Researcher: Which surface does the nanobody cover on this target, a DUF4174 domain-containing protein from Sphingomonas?

The target sequence is: MPPAPPATATAPASVAAMRWHKRVLLISASDADDPRLVEQRGMLQAWRTGAEDRDLVVIEILGERVIGAGDGAGALRRRYRLPASGFGVALVGKDGGVKLRRSRPVDAAMLAETIDAMPMRRAGGR

The starting nanobody is: QVQLQESGGGLVQPGGSLRLSCAASGFTISGSSMSWVRQAPGEGREWVSSIGGRGSRKYYADSVKGRFTIARDNVKNTLYLLMDSLKSDDTAVYYCARKEDGSDTVESWGQGTQVTVSS

In silico complex, binder last:
């Protein structure tokens, strides 16, 4: 009885694979109940079209779990210098560079102003 | 001492309009990112609108875009939210808030002003 492997398995993409296509907001928290995580999620949901217009994807690192990417939690925290515990956010540009890092939730104005100053946006692209 | 005081709330019918004001003291609003946030009974806070430090860029929640306008009067050091086409879903306490850029974000909030859209 052979296993029926999925021929079209869709593993989540790594953050590295998103380079040149997506901007990434990484949100690191110890657990899902952190009020700062709740605040950050609410703002992003309320600003969904603004984020979509900017090719912004959101990846959450909750303890050892990663939502939105195939990377490991420890690897993302090390690469993007996010805290091992507590709350942190990092905005990664399409060039793969960190453009913004904060220990508190960031609002839509801060995200949009940072993204809209990037060379691709200034040149009229996405 | 940083202080923010909201005013201009009230009872209004659906389709009506209100202008909320937020008088700021202890800092100059022209250099700060300022936001409106609302909270309905039994719900979490919902971001409504922000204006950047230079006043040239304005951002809105999807639910209010096209109906609400954020504005800043740097002479009066006052933030405004002009609300048109109000709906029952807009019923909430509205707060203005100051967010600073940089690594040491300072968050200051007003006391809130009640907006009730009755139908």
């Amino acid at each position: 009885m052979p296993p029926a492997p999925p021929a079209t398995a869709t593993a989540p993409a790594s953050v590295a694979a998103m380079r040149w296509h997506k901007r990434v907001l990484l949100i690191s928290a110890s657990d899902a109940d952190d009020p700062r995580l709740v605040e950050q999620r609410g703002m992003l949901q309320a600003w969904r079209t603004g984020a979509e217009d900017r090719d912004l994807v959101v990846i959450e690192i909750l303890g050892e779990r990663v939502i939105g990417a195939g990377d490991g939690a420890g690897a993302l925290r090390r690469r993007y210098r996010l805290p091992a515990s507590g709350f942190g956010v990092a905005l990664v540009g399409k060039d793969g560079g960190v453009k913004l890092r904060r220990s508190r939730p960031v609002d839509a104005a801060m995200l949009a102003e940072t993204i809209d100053a990037m060379p691709m946006r200034r040149a009229g692209g996405r | 001492q940083v202080q923010l005081q909201e005013s201009g709330g009230g009872l209004v019918q659906p389709g009506g309009s209100l202008r909320l004001s937020c008088a700021a003291s202890g800092f100059t609003i022209s250099g700060s990112s300022m936001s409106w946030v609302r909270q309905a009974p039994g719900e979490g806070r919902e971001w409504v609108s922000s204006i950047g430090g230079r006043g040239s860029r304005k951002y809105y929640a999807d639910s209010v875009k096209g109906r609400f306008t954020i504005a800043r009067d740097n002479v009066k050091n006052t933030l405004y939210l002009l609300m048109d086409s109000l709906k029952s879903d807009d019923t909430a306490v509205y707060y203005c808030a100051r967010k600073e850029d940089g690594s040491d974000t300072v968050e200051s909030w007003g006391q809130g002003t009640q907006v009730t859209v009755s139908s």

Modeller: It covers a mostly helical patch, where target M43, A46, W47, A108, A109 and A112 offer a nonpolar surface, accompanied by acidic E39, D107, E113 and D116 and basic R102 and R104. All structures and binding outcomes here are computed predictions, not measurements. Numbering is sequential along each chain, rather than by an antibody scheme.

Researcher: Taking the start as the parent sequence, what does S35A/S103D do?

Modeller: It is expected to hurt badly. Binder S35 in CDR1 hydrogen-bonds to target D107, while S103 in CDR3 only grazes target R102. The variant cannot be placed reliably, so its contacts are unknown. Losing the hydroxyl at 35 may matter, but so may the added charge at 103.

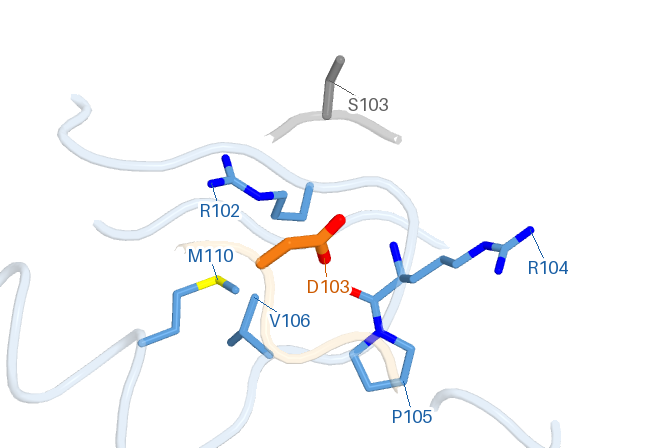
S103D is laid onto the parent's pose near target R102, R104 and M110, with the old side chain gray, the new one orange and target residues blue. Dashes in these pictures mark polar contacts in a single prediction; the text counts only contacts that most of the models share.

Researcher: What about R57Y/K99L?

Modeller: Predicted affinity is far lower. Binder R57 in CDR2 forms a salt bridge with target D116, and K99 in CDR3 forms one with target E39. Neither replacement is charged, which plausibly explains why no dependable binding arrangement emerges.

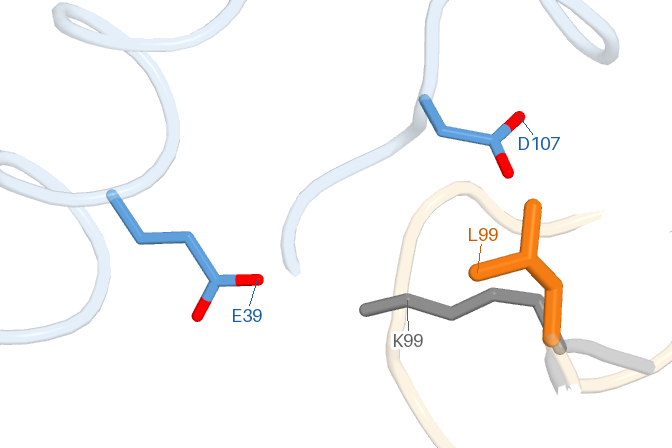
K99L is laid onto the parent's pose beside target E39 and D107.

Researcher: And S33Y/G102R?

Modeller: That variant comes out far behind in the prediction. In the parent sequence, S33 in CDR1 hydrogen-bonds to target D107, and G102 in CDR3 makes a backbone hydrogen bond with target R102. Large replacements may crowd these close approaches, though the variant's placement is too uncertain to tell.

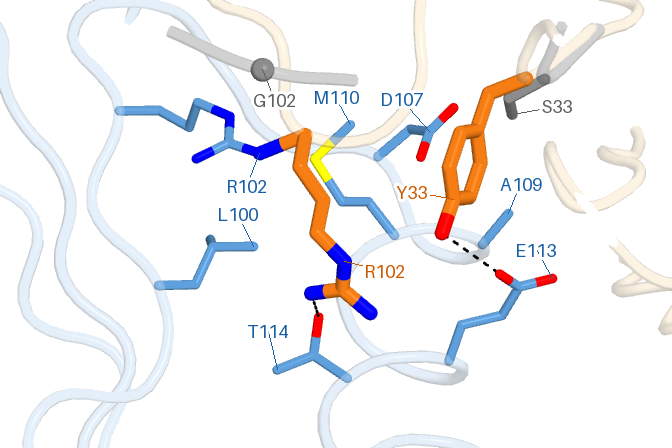
S33Y/G102R is shown with target R102, D107, M110 and E113.

Researcher: How does K99R fare?

Modeller: It is a better predicted binder and becomes the parent sequence. Arginine keeps the salt bridge to target E39. Elsewhere, binder E100 gains a salt bridge to target R104, and binder S33 loses its hydrogen bond to target D107. Arginine's longer reach and broader charged group may suit this acidic spot and let CDR3 settle differently.

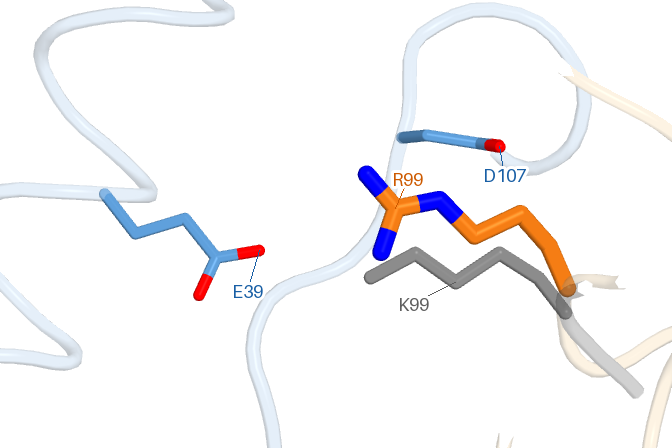
K99R is shown with target E39 and D107.

Researcher: What happens with G52L/G102Q?

Modeller: Predicted affinity is lower. In CDR2, G52 skims target A109 and E113, whereas leucine rests against E113. Binder position 102 still brushes target R102 but leaves M110. Although binder D104 gains a salt bridge to target R102, binder S35, W47 and Y59 lose contacts with target D107, M43 and E113, respectively. The added bulk may shift the nanobody.

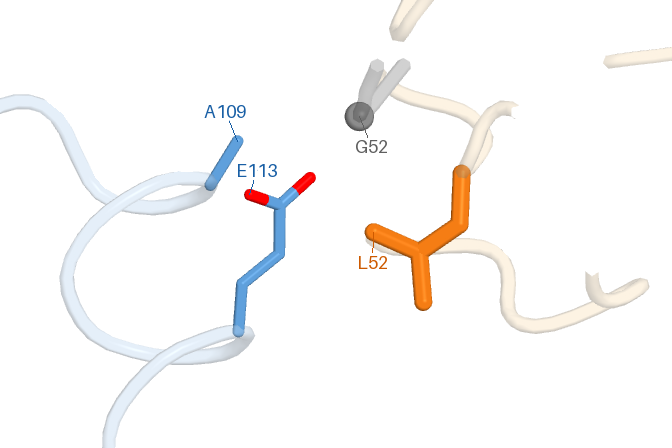
G52L is shown with target A109 and E113.

Researcher: What does R54G/D104P do?

Modeller: The pair is expected to hurt greatly. Neither binder R54 in CDR2 nor D104 in CDR3 has a lasting target contact, and the variant has no trustworthy placement, so contacts do not explain this. Glycine loosens a backbone and proline restricts it, so loop shape may be involved.

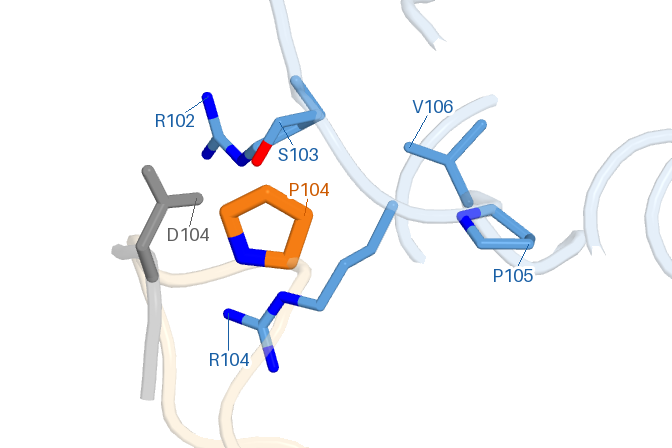
D104P is laid onto the parent's pose near target R102, R104 and P105.

Researcher: And E100G/V106R, both in CDR3?

Modeller: This variant comes out ahead in the prediction, and both edits are carried forward. Binder E100 has salt bridges to target R102 and R104, while glycine merely brushes target M110. Binder position 106 makes no stable contact before or after. The contacts do not account for the gain, but those salt bridges appear dispensable here.

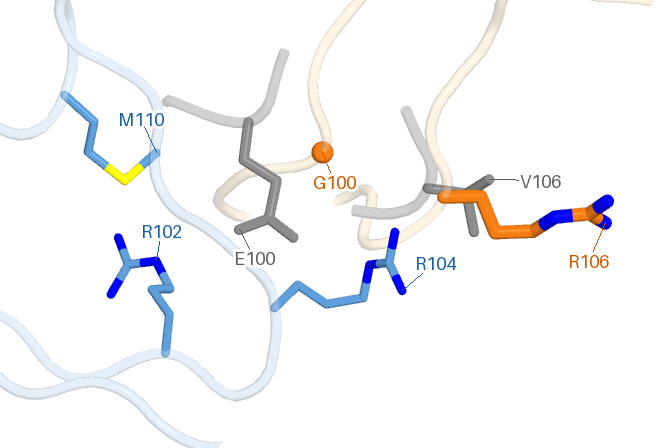
E100G/V106R is shown with target R102, R104 and M110.

Researcher: What about S33T/D104P?

Modeller: It is a much poorer predicted binder. In this parent sequence S33 again hydrogen-bonds to target D107, and binder D104 has no regular partner. The variant yields no reliable complex. Both variants containing D104P fare badly, which casts suspicion on proline, but neither isolates it.

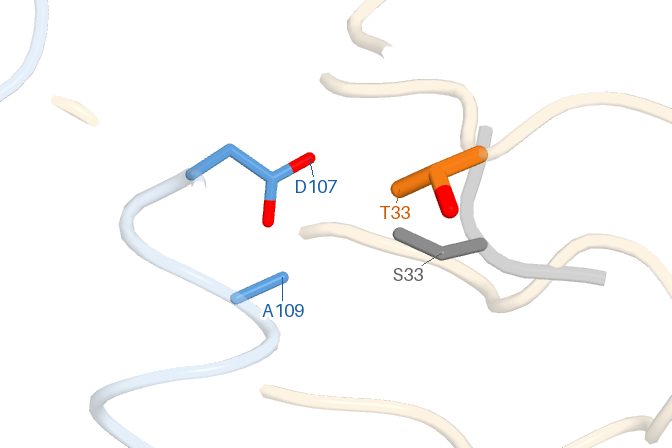
S33T is shown with target D107 and A109.

Researcher: How does D101E compare?

Modeller: Predicted affinity is about the same, and the parent sequence stays. This CDR3 position keeps its charge, and neither side chain engages the target consistently.

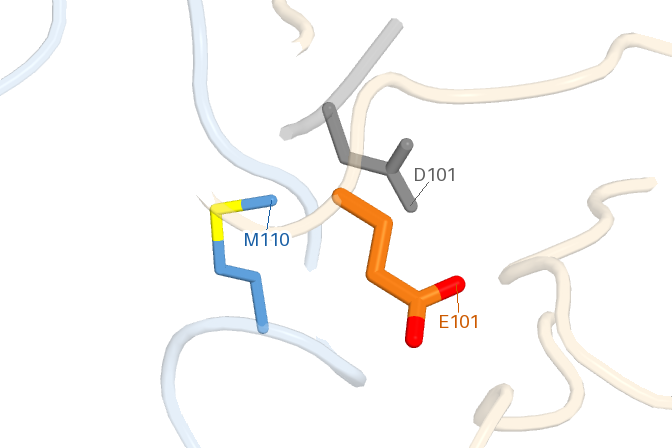
D101E is shown with target M110.

Researcher: And I29V/G31S in CDR1?

Modeller: The prediction is essentially level, so neither edit is kept. Both are modest changes at positions with no sustained target contact before or after.

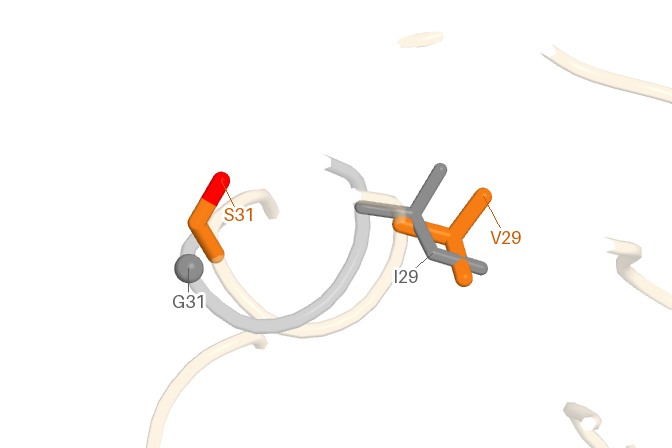
I29V/G31S is shown, with no target residue near enough to draw.

Researcher: What comes of Y59V/G102Q?

Modeller: Predicted affinity is far higher, and this becomes the parent sequence. In CDR2, Y59 lies against target A108, A109, A112 and E113, while valine sits against target W47, A108 and A109. Binder R54, G55 and S56 gain backbone hydrogen bonds to target E113. Binder Q102 only grazes target R102, where glycine has no persistent contact.

The compact valine may fit the nonpolar patch and give CDR2 room to approach target E113. G102Q also appears in a poorer variant, which points toward valine, but the pair shares the credit.

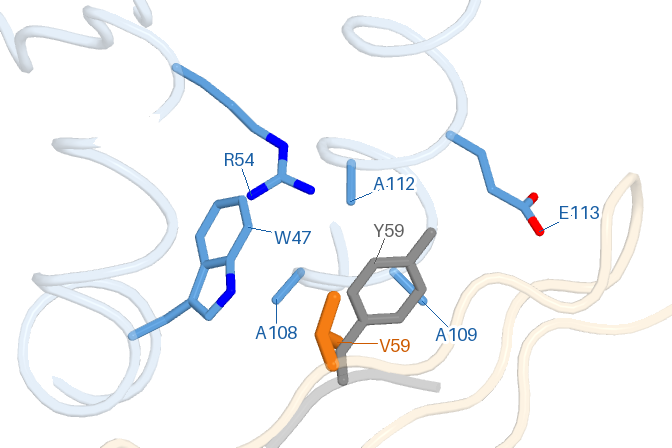
Y59V is shown with target W47, A108, A109, A112 and E113.

Researcher: What does S35E/V59N do?

Modeller: It falls far behind in the prediction. Binder S35 lightly touches target D107, so glutamate could bring like charges together. Asparagine puts a polar amide where binder V59 meets nonpolar target W47, A108 and A109. Either could be costly, but there is no dependable structure to separate them.

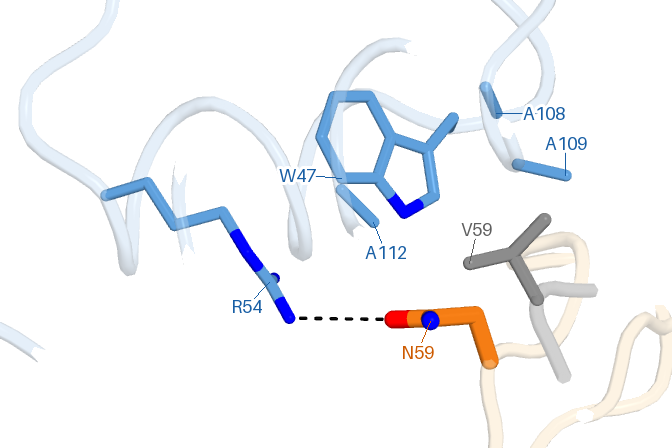
V59N is shown with target W47, A108 and A109.

Researcher: And G53V/T105V?

Modeller: Predicted affinity is much lower. In CDR2, G53 just reaches target E113, and V53 makes a backbone hydrogen bond to it. However, binder G55, S56 and R57 all lose theirs to that residue, and gains elsewhere, such as binder R57 against target A112, apparently do not compensate. Position 105 in CDR3 skims target R104 either way. I infer that CDR2's shape may depend on glycine at 53.

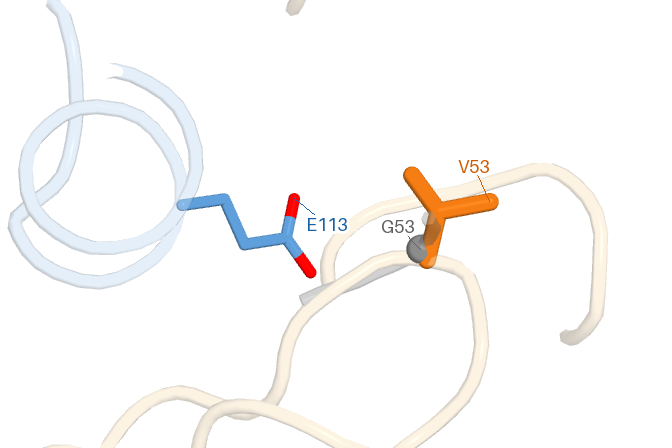
G53V is shown with target E113.

Researcher: How about G55V/V59Y?

Modeller: That combination is expected to hurt. Binder position 55 trades its backbone hydrogen bond to target E113 for packing, and binder R54 and S56 lose their bonds to E113 too. Tyrosine at 59 reaches target A112 but leaves target W47. Either edit could be disturbing the fit of CDR2.

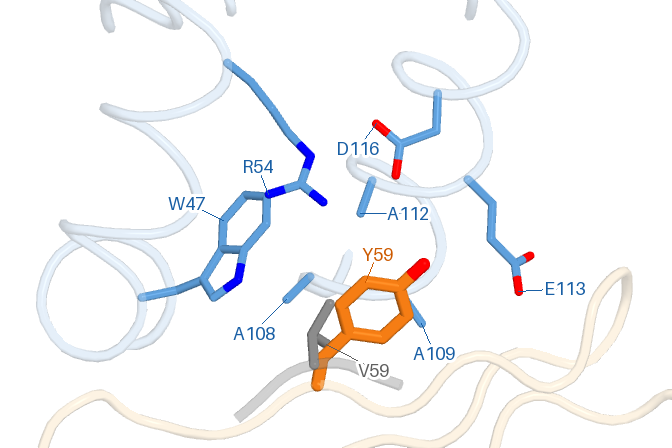
V59Y is shown with target W47, A108, A109, A112 and E113.

Researcher: What does R106Y do?

Modeller: It gives a poorer predicted binder. In CDR3, R106 brushes target R104, while tyrosine brushes target E39. Some contacts appear, including a hydrogen bond from binder R99 to the backbone of target P105. But binder S50 loses target D107 and A109, and binder R54 loses its backbone bond to target E113. The cost seems indirect, perhaps through a shift of the nanobody.

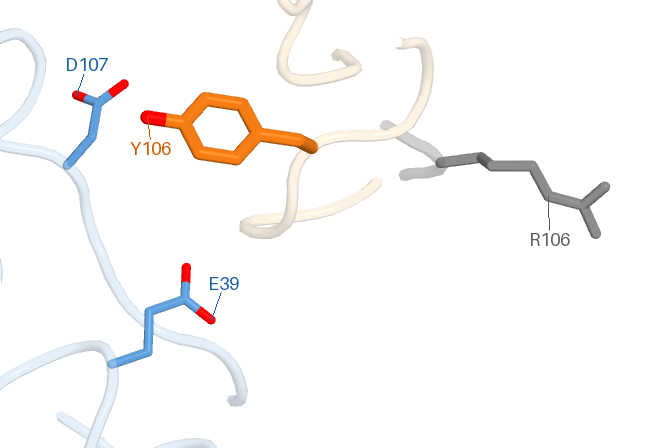
R106Y is shown near target E39 and D107, with the old binder laid onto the new pose.

Researcher: And V59L?

Modeller: It comes out behind in the prediction, so valine stays. Leucine keeps contact with target W47, A108 and A109 and adds A112. Binder R57 also gains target A112, but binder S50 loses its packing against target A109. Since both side chains are nonpolar, size or branching probably makes the difference.

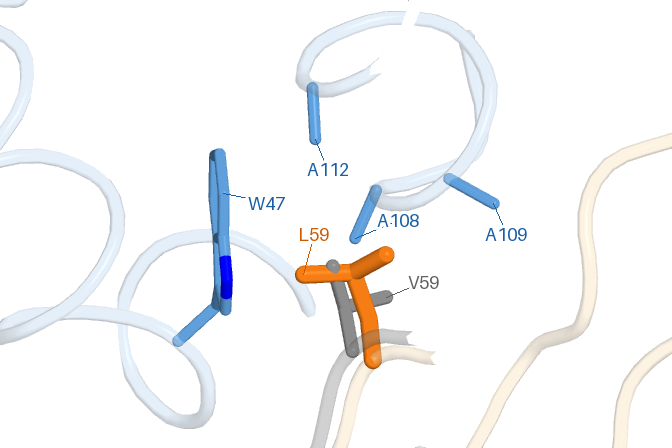
V59L is shown with target W47, A108, A109 and A112.

Researcher: Which design is best overall?

Modeller: The one carrying Y59V/K99R/E100G/G102Q/V106R. It is a far better predicted binder than the start, and its interface is modelled with confidence.

Its sequence is: QVQLQESGGGLVQPGGSLRLSCAASGFTISGSSMSWVRQAPGEGREWVSSIGGRGSRKVYADSVKGRFTIARDNVKNTLYLLMDSLKSDDTAVYYCARRGDQSDTRESWGQGTQVTVSS

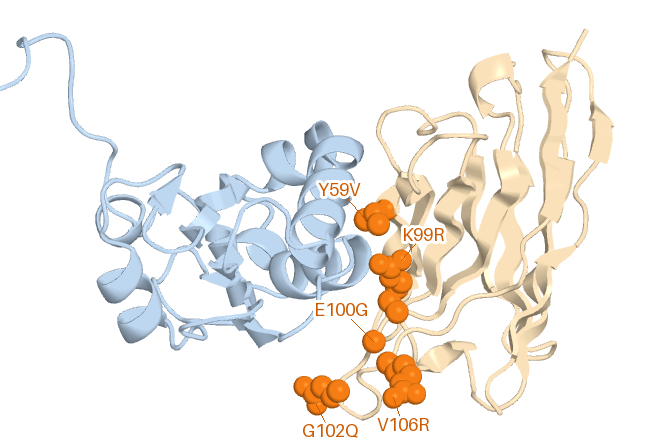
The whole final complex is shown with the target pale blue, the binder pale orange and side chains that differ from the start as orange spheres.

Researcher: What does this target want from a binder?

Modeller: The predictions favor nonpolar cover for the helical patch, with polar partners for the nearby acids. Compact valine at binder 59 suits target W47, A108 and A109 better than leucine does. In the framework, binder W47 and A61 add packing around target A46, and binder D62 hydrogen-bonds to target A46 and T49, although no edit tests these positions.

Arginine is favored over lysine at binder 99, where it finally pairs with target E39 and D107. Binder R57 pairs with target D116, the small hydroxyl side chains of binder S33 and S50 bond to target D107, and the CDR2 backbone from 54 to 57 holds target E113.

The predictions disfavor tyrosine in place of binder R106. With less certainty, because the edits come in pairs, they also disfavor bulk at binder glycines 52, 53 and 55, replacing serines 33 and 35, removing the positive charges at 57 and 99, a polar residue at 59, and proline at 104. An added contact tends not to raise predicted affinity when the existing CDR2 contacts are lost in exchange.